The target was a DUF3783 domain-containing protein from Anaerocolumna.

Target sequence: MKETIVLFNIPVREKRLKIGKALLPLGIAVKAADKKDYLQSIDYLAGYKDMSGIKDIYDGSELEGEMIVMAGLSGAKMETVLTALKKAGVQKTCLKAVLTDTNRFWTAPELYEELIKEYNKMNEQP

Starting nanobody, numbered sequentially rather than by an antibody scheme: QVQLQESGGGLVQAGGSLRLSCAASGSVTPRDLMGWYRQAPGKQREFVAISTRAGILYAGSVKGRFTISRDNAKNTVYLQMNSLEPEDTAVYYCNVQDRRNDYWGQGTQVTVSA

Computed backbone of the complex, before any changes:
Amino acid sequence: MKETIVLFNIPVREKRLKIGKALLPLGIAVKAADKKDYLQSIDYLAGYKDMSGIKDIYDGSELEGEMIVMAGLSGAKMETVLTALKKAGVQKTCLKAVLTDTNRFWTAPELYEELIKEYNKMNEQP
Amino acid sequence: QVQLQESGGGLVQAGGSLRLSCAASGSVTPRDLMGWYRQAPGKQREFVAISTRAGILYAGSVKGRFTISRDNAKNTVYLQMNSLEPEDTAVYYCNVQDRRNDYWGQGTQVTVSA
Repeated sequence: MKETIVLFNIPVREKRLKIGKALLPLGIAVKAADKKDYLQSIDYLAGYKDMSGIKDIYDGSELEGEMIVMAGLSGAKMETVLTALKKAGVQKTCLKAVLTDTNRFWTAPELYEELIKEYNKMNEQP
Repeated sequence: QVQLQESGGGLVQAGGSLRLSCAASGSVTPRDLMGWYRQAPGKQREFVAISTRAGILYAGSVKGRFTISRDNAKNTVYLQMNSLEPEDTAVYYCNVQDRRNDYWGQGTQVTVSA
């Protein structure tokens, strides 16, 4: 899979462009997911097209916050990407996940729900 | 923990059909992903079809020929394989994914003769 970052619920165009510019020197594709496509699997949105898609249009609520999915990155390159995202203005409240064989078929709302649960558990600890 | 038992593999002529079944025991919910992968000799294991809450996904190579279905009351997933081709020859694996774990069956051999 090509090295790709998928943006969810980052509505301000200038912020998306900053992210794109920060990742361009790293050779990483940046894709902004459209809410209407939130029934698609995460890997489909990341560009894996050798599969059927879901025909229905998502009509639910937008995610409650920002989310970024990182696909196809090595561990070392992931640290560089996280630093670049921070410099581009991505806050720690933006939920971040790595695309895995476990979550590749999930939808964005499902992945977000799981990540927010983990985020809340971490912030309950002293 | 989830235990998976596959059945229905065998030898079939090109153009023929087979129906694979996979019964899951243990804690499986309708939210868990259930599906099929296959591995042909000398190739990496590849996704075939998977049932998710959002819908059913098929690999491009099987779309229109294979149909996945799921009986949540029996915790069983089926793969109806029609218009089989020799290129479909592989060991077919049942897969269940919950939020934390993948579970795999032992595999069932499907062989499609010319």

Every structure and binding outcome here came from prediction, and nothing was measured.

The first variant changed the nanobody from R to M at position 31, I to L at position 50 and G to Y at position 55, and was predicted to bind far worse. In the starting design, R31 formed a salt bridge with target E113, I50 rested on target F105, and G55 grazed target I54. The variant had no reliable binding pose, leaving the responsible substitution unclear. The starting design remained the incumbent, the best so far and the base for further substitutions.

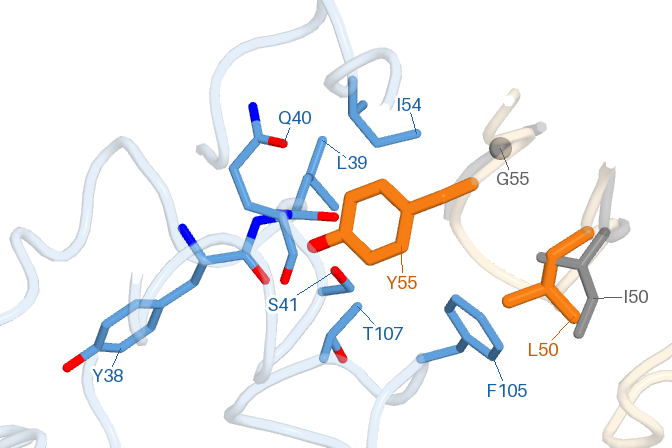
G to Y at position 55 and I to L at position 50, overlaid on the earlier pose near target I54 and F105, with old side chains gray, new ones orange and target residues blue. Here and below, any dashes link polar atoms that lie close in one sampled model; the text goes by what most predictions agree on, which may be fewer bonds.

Combining L to H at position 33, A to P at position 59 and D to I at position 102 gave a predicted gain. In CDR1, H33 kept leucine's contact with target F105 and added the neighboring W106. Positions 59 and 102 only brushed the target, before and after. The wider aromatic contact may have helped, though its effect was not isolated. All three substitutions carried forward.

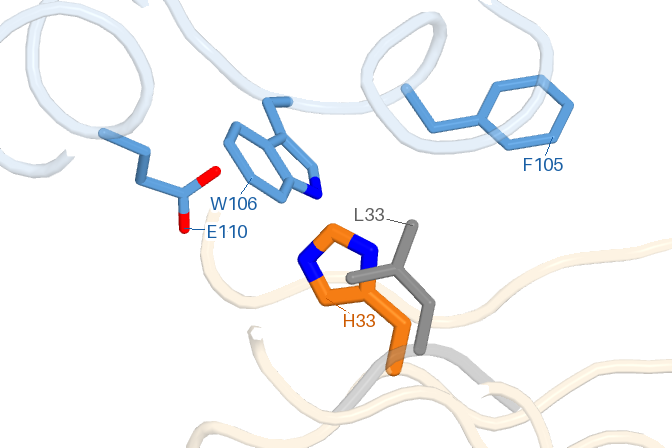
L to H at position 33, beside target F105 and W106.

Y to D at position 58 was computed to be strongly unfavorable. The backbone of Y58, in CDR2, had made hydrogen bonds with target S52, whereas the variant could not be placed with confidence. Aspartate has the same backbone groups, so its charge or conformational preferences may have disturbed that pairing.

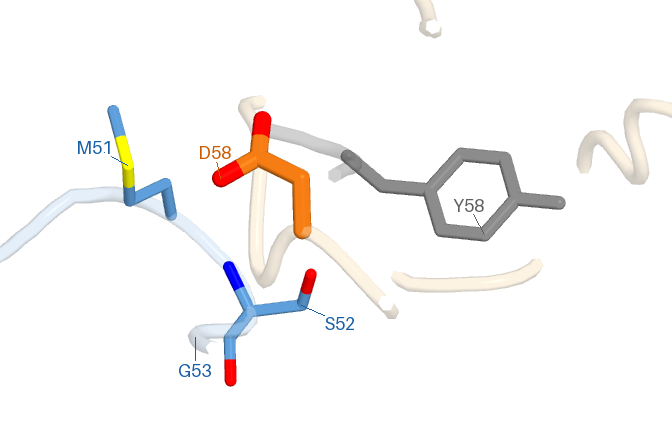
Y to D at position 58, overlaid on the earlier pose beside target M51, S52 and G53.

With R to I at position 99, predicted affinity increased. The incumbent's arginine, in CDR3, had formed a salt bridge with target E113 but also sat near the positive charge of target K117. Isoleucine instead nestled against target W106, L111 and E114. Nonpolar packing and relief from repulsion apparently outweighed the salt bridge, and this variant became the incumbent.

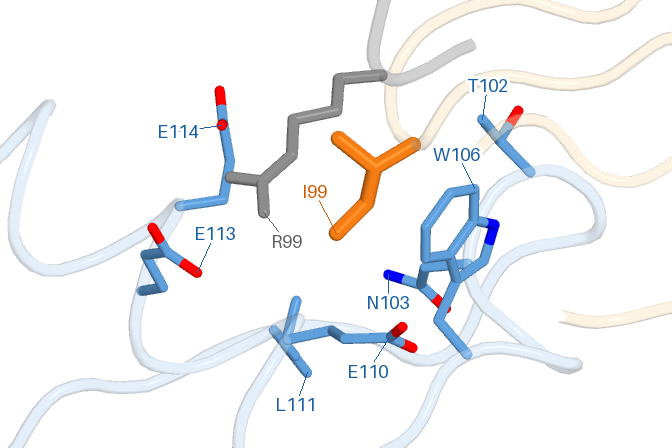
R to I at position 99, among target W106, L111, E113 and E114.

Together, H to L at position 33, L to A at position 57 and P to A at position 59 produced a large predicted loss. No dependable pose emerged. Two substitutions merely restored starting residues, which cast suspicion on position 57: leucine had lain against target I54 and F105, and alanine was probably too short to replace it.

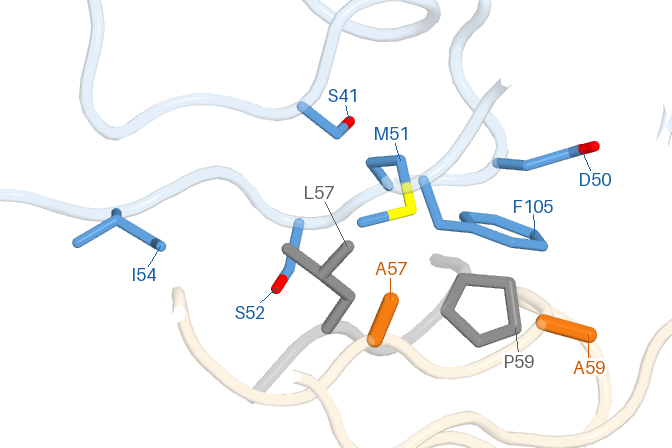
L to A at position 57 and P to A at position 59, near target D50, M51, I54 and F105.

I to K at position 50 was predicted to be very harmful. Isoleucine had pressed against the ring of target F105, and the lysine variant had no convincing placement. Burying a charge against that nonpolar surface was a likely cost.

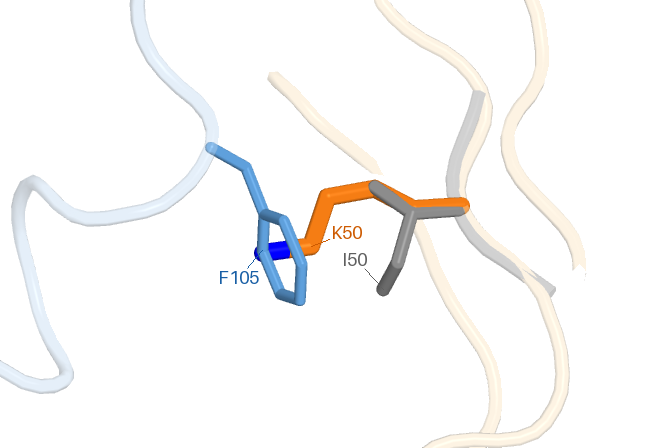
I to K at position 50, overlaid on the earlier pose next to target F105.

For L to K at position 57, predicted affinity decreased sharply. The side chain traded its contacts with target I54 and F105 for target S41 and M51. A new salt bridge between binder R53 and target E110 did not compensate, suggesting that this largely hydrophobic patch suited a charged residue poorly.

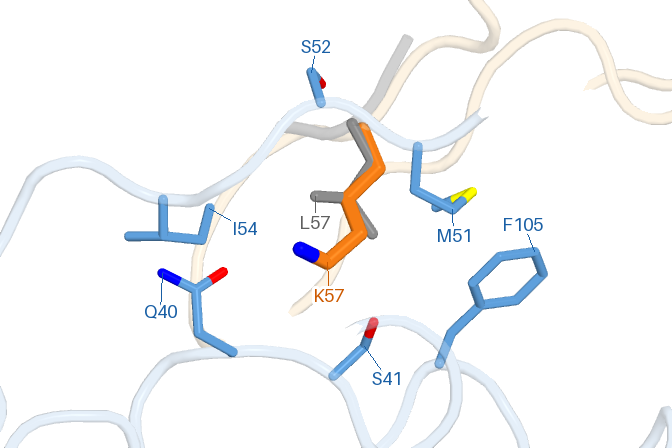
L to K at position 57, with target S41, M51, I54 and F105.

A variant with Q to R at position 97, I to R at position 99 and I to S at position 102 was predicted to bind much worse. R97 gained a hydrogen bond to the backbone of target D101. R99 formed salt bridges with target E113 and E114, but lost target L111 and again approached target K117. S102 gave up the packing that I102 had by then established on target D101 and T102. The added polar bonds seemed a poor exchange for the two isoleucines.

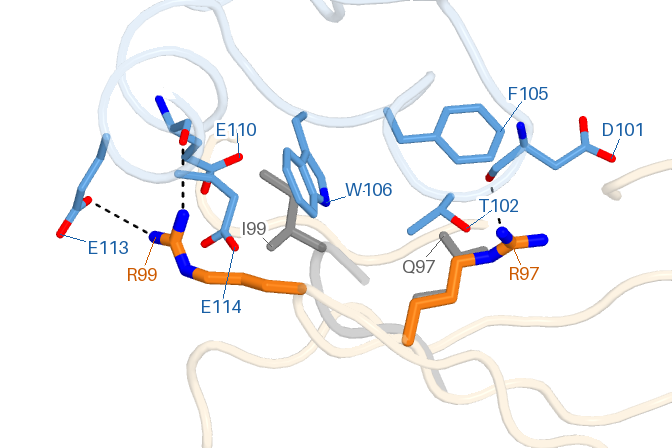
Q to R at position 97 and I to R at position 99, near target D101, W106, E113 and E114.

L to I at position 57 was computed to be favorable. Where leucine had contacted target I54 and F105, isoleucine settled against target M51. The contacts alone did not explain the gain, although branching closer to the backbone may have given a better fit. The new incumbent carried I57.

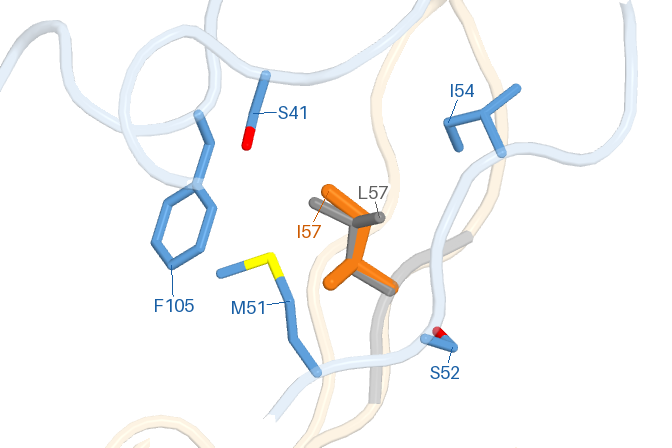
L to I at position 57, beside target M51, I54 and F105.

Y to E at position 58 brought a predicted loss. The backbone hydrogen bonds to target S52 survived, and the binder even gained a salt bridge from R31 to target E113 and contact between I57 and target F105. These contacts offered no explanation, but both acidic replacements for this tyrosine had now fared poorly.

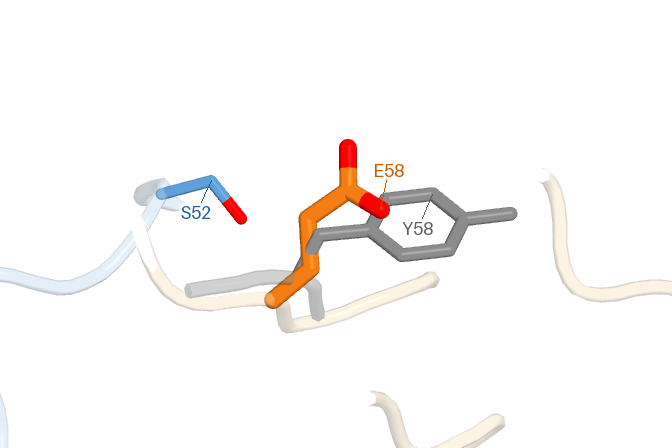
Y to E at position 58, next to target S52.

Changing T to H at position 52, R to D at position 53 and Y to T at position 58 was computed to be highly unfavorable. Binder T52 and R53 had only skimmed target F105 and E110, respectively, while Y58 had paired with target S52. With three CDR2 changes and no trustworthy pose, the cause stayed unresolved.

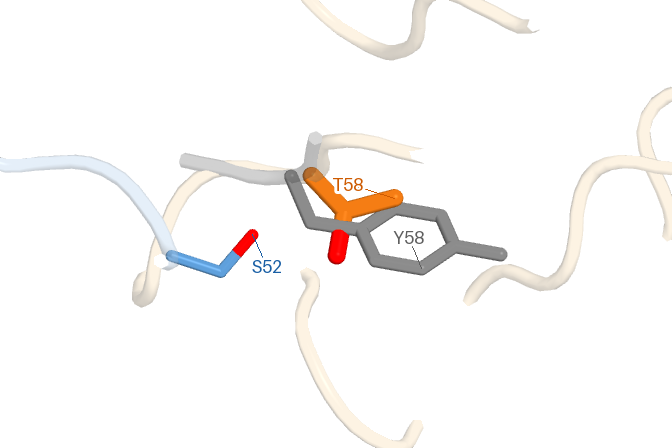
Y to T at position 58, overlaid on the earlier pose by target S52.

On its own, T to Y at position 52 led to a large predicted loss. Threonine had made only glancing contact with target F105, and the variant's binding geometry was uncertain. There may have been too little room for a ring, which would also fit the preceding variant with histidine here.

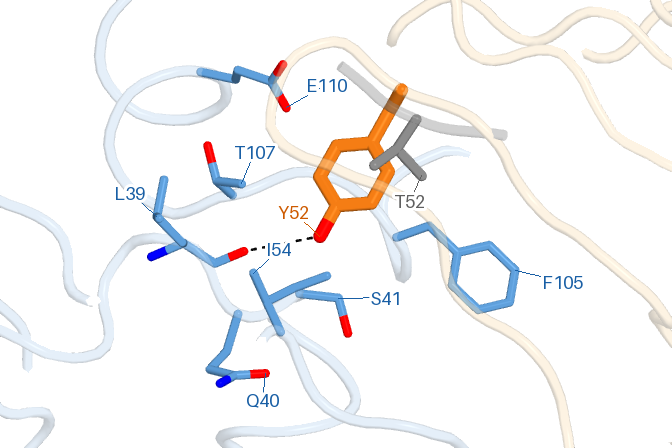
T to Y at position 52, among target L39, I54, F105 and T107.

H to N at position 33 was predicted to be helpful. Asparagine kept histidine's contact with target W106 but let go of F105, while binder F47, in the framework, picked up target R104. A smaller polar residue may have fitted more comfortably beside the aromatic pair, though the contacts gave no clear reason. N33 joined the incumbent.

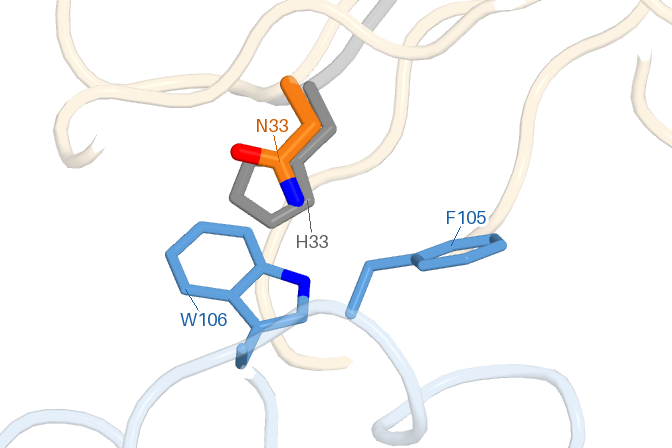
H to N at position 33, with target F105 and W106.

Predicted affinity decreased with Q to L at position 97. Glutamine had lightly touched target F105 and W106, and leucine added only faint contact with target D101 and T102. Binder I102 gained packing on target D101, but N33 lost target W106 and F47 lost target R104. The leucine seemed to unsettle its neighbors without finding a firm seat itself.

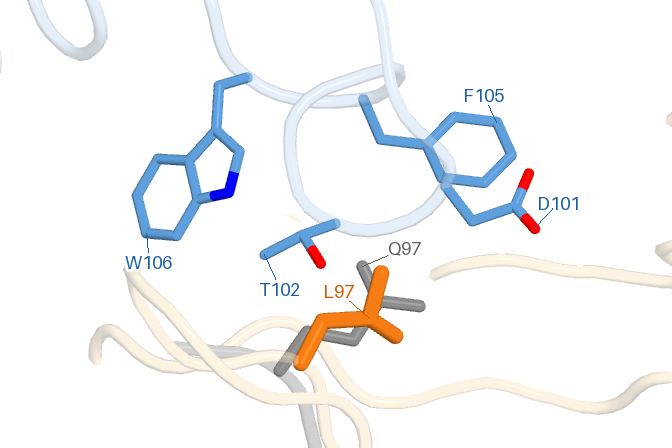
Q to L at position 97, near target D101, T102, F105 and W106.

The combination of A to P at position 54, P to A at position 59 and I to R at position 99 left predicted affinity about the same. Proline extended alanine's contact with target L39 to target I54 and T107, and position 59 stayed peripheral. R99 exchanged packing on target W106, L111 and E114 for a salt bridge with E113, and binder R100 lost its bridge to target E114. Gains and losses may have canceled, and the incumbent stayed.

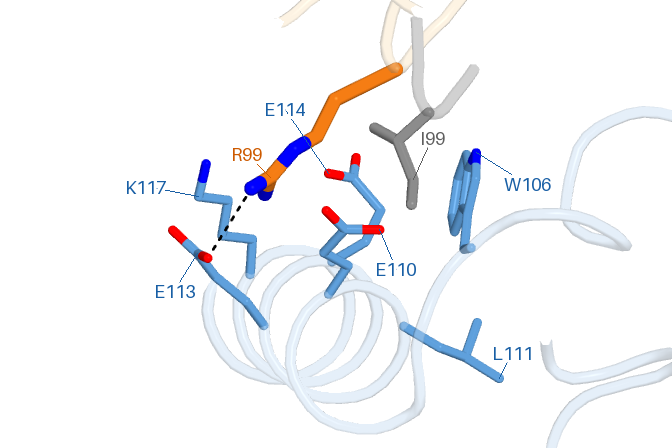
I to R at position 99, among target W106, L111, E113, E114 and K117.

T to G at position 52, I to T at position 57 and Y to H at position 58 were jointly predicted to be very harmful. The replaced residues had brushed target F105, leaned on target M51 and hydrogen-bonded to target S52, respectively. No credible complex was obtained. Greater flexibility or reduced hydrophobic contact in CDR2 could have contributed.

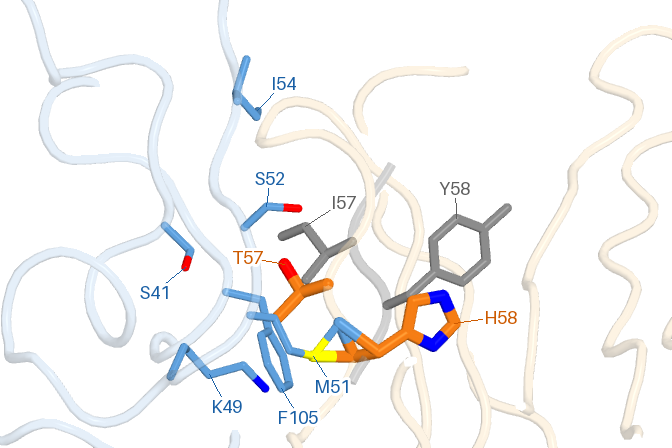
I to T at position 57 and Y to H at position 58, near target M51, S52 and I54.

The variant bearing N to K at position 33, I to T at position 57 and Q to F at position 97 was predicted to bind far worse. It altered the residues resting on target W106 and M51, and put a bulky ring where glutamine had grazed target F105 and W106. Its pose was too uncertain to interpret, although it shared T57 with the previous variant.

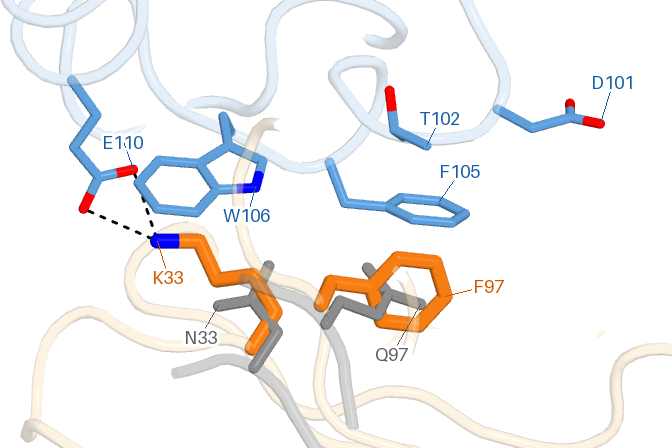
N to K at position 33 and Q to F at position 97, around target D101, F105 and W106.

Making R to S at position 31, A to P at position 54 and P to A at position 59 yielded a predicted gain and a new incumbent. P54 again reached beyond target L39 to I54 and T107, while positions 31 and 59 remained marginal contacts. Elsewhere, binder Y37 met target F105, I57 added target I54, and G60 regained its backbone-to-backbone hydrogen bond with target D50. The earlier variant with P54 and A59 had only tied, so keeping I99, introducing S31 or both presumably made the difference.

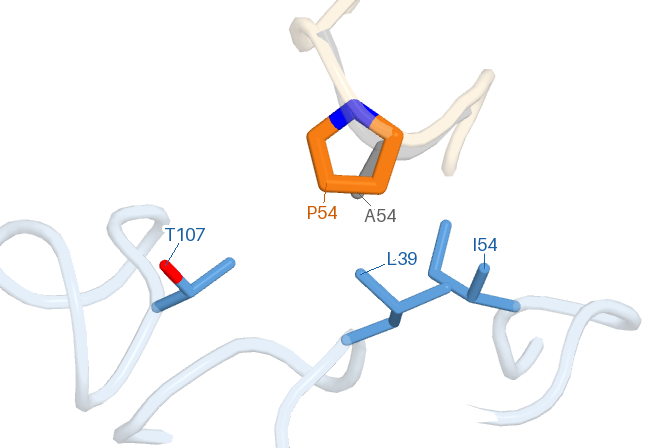
A to P at position 54, with target L39, I54 and T107.

I to S at position 57 was computed to be strongly unfavorable. Serine made a hydrogen bond to the backbone of target S52 but surrendered isoleucine's packing on target M51 and I54. Binder N33 also lost target W106. As with lysine, a polar side chain appeared unable to stand in for a sizable hydrophobic one.

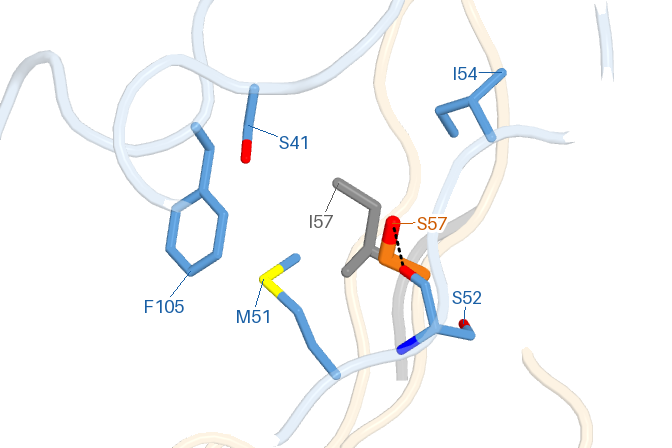
I to S at position 57, beside target M51, S52 and I54.

The best design overall was therefore the incumbent carrying S31, N33, P54, I57, I99 and I102, with position 59 back at its original alanine. It had a confidently modelled interface and was predicted to bind far better than the starting nanobody.

Final sequence: QVQLQESGGGLVQAGGSLRLSCAASGSVTPSDNMGWYRQAPGKQREFVAISTRPGIIYAGSVKGRFTISRDNAKNTVYLQMNSLEPEDTAVYYCNVQDIRNIYWGQGTQVTVSA

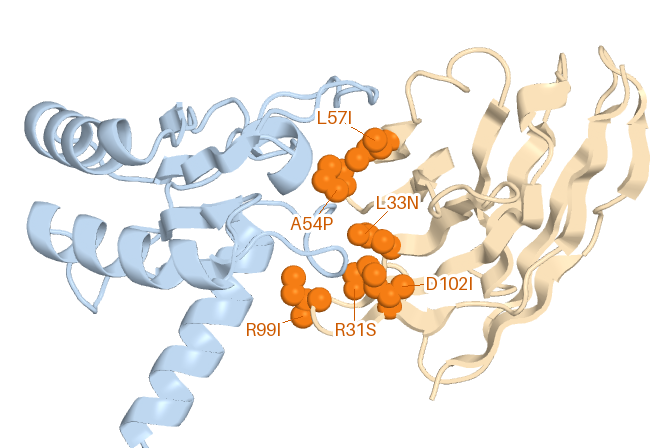
The whole final complex, with the target pale blue, the binder pale orange and side chains that differ from the start as orange spheres.

For this target, the predictions favored a binder that covered the aromatic pair F105 and W106 with uncharged side chains. Binder Y37, F47 and I50 surrounded F105, with Y37 also hydrogen-bonding to target R104, while N33 and I99 met W106. Single substitutions supported asparagine over histidine at position 33, isoleucine over arginine at position 99, and isoleucine over lysine at position 50.

Along the target loop from D50 to I54, they favored a branched hydrophobic residue at binder position 57, with isoleucine the best tried. Beside it, tyrosine at position 58 and glycine at position 60 paired their backbones with target S52 and D50. Binder P54 and I102 added nonpolar contact, though both arrived with other substitutions. R100 supplied salt bridges to target E114 and E118 but was never varied.

The predictions disfavored lysine at binder positions 50 and 57, serine at 57, acidic residues at 58, a bulky ring at 52 and leucine at 97. More broadly, they gave no reward for trading hydrophobic packing for an extra salt bridge or hydrogen bond.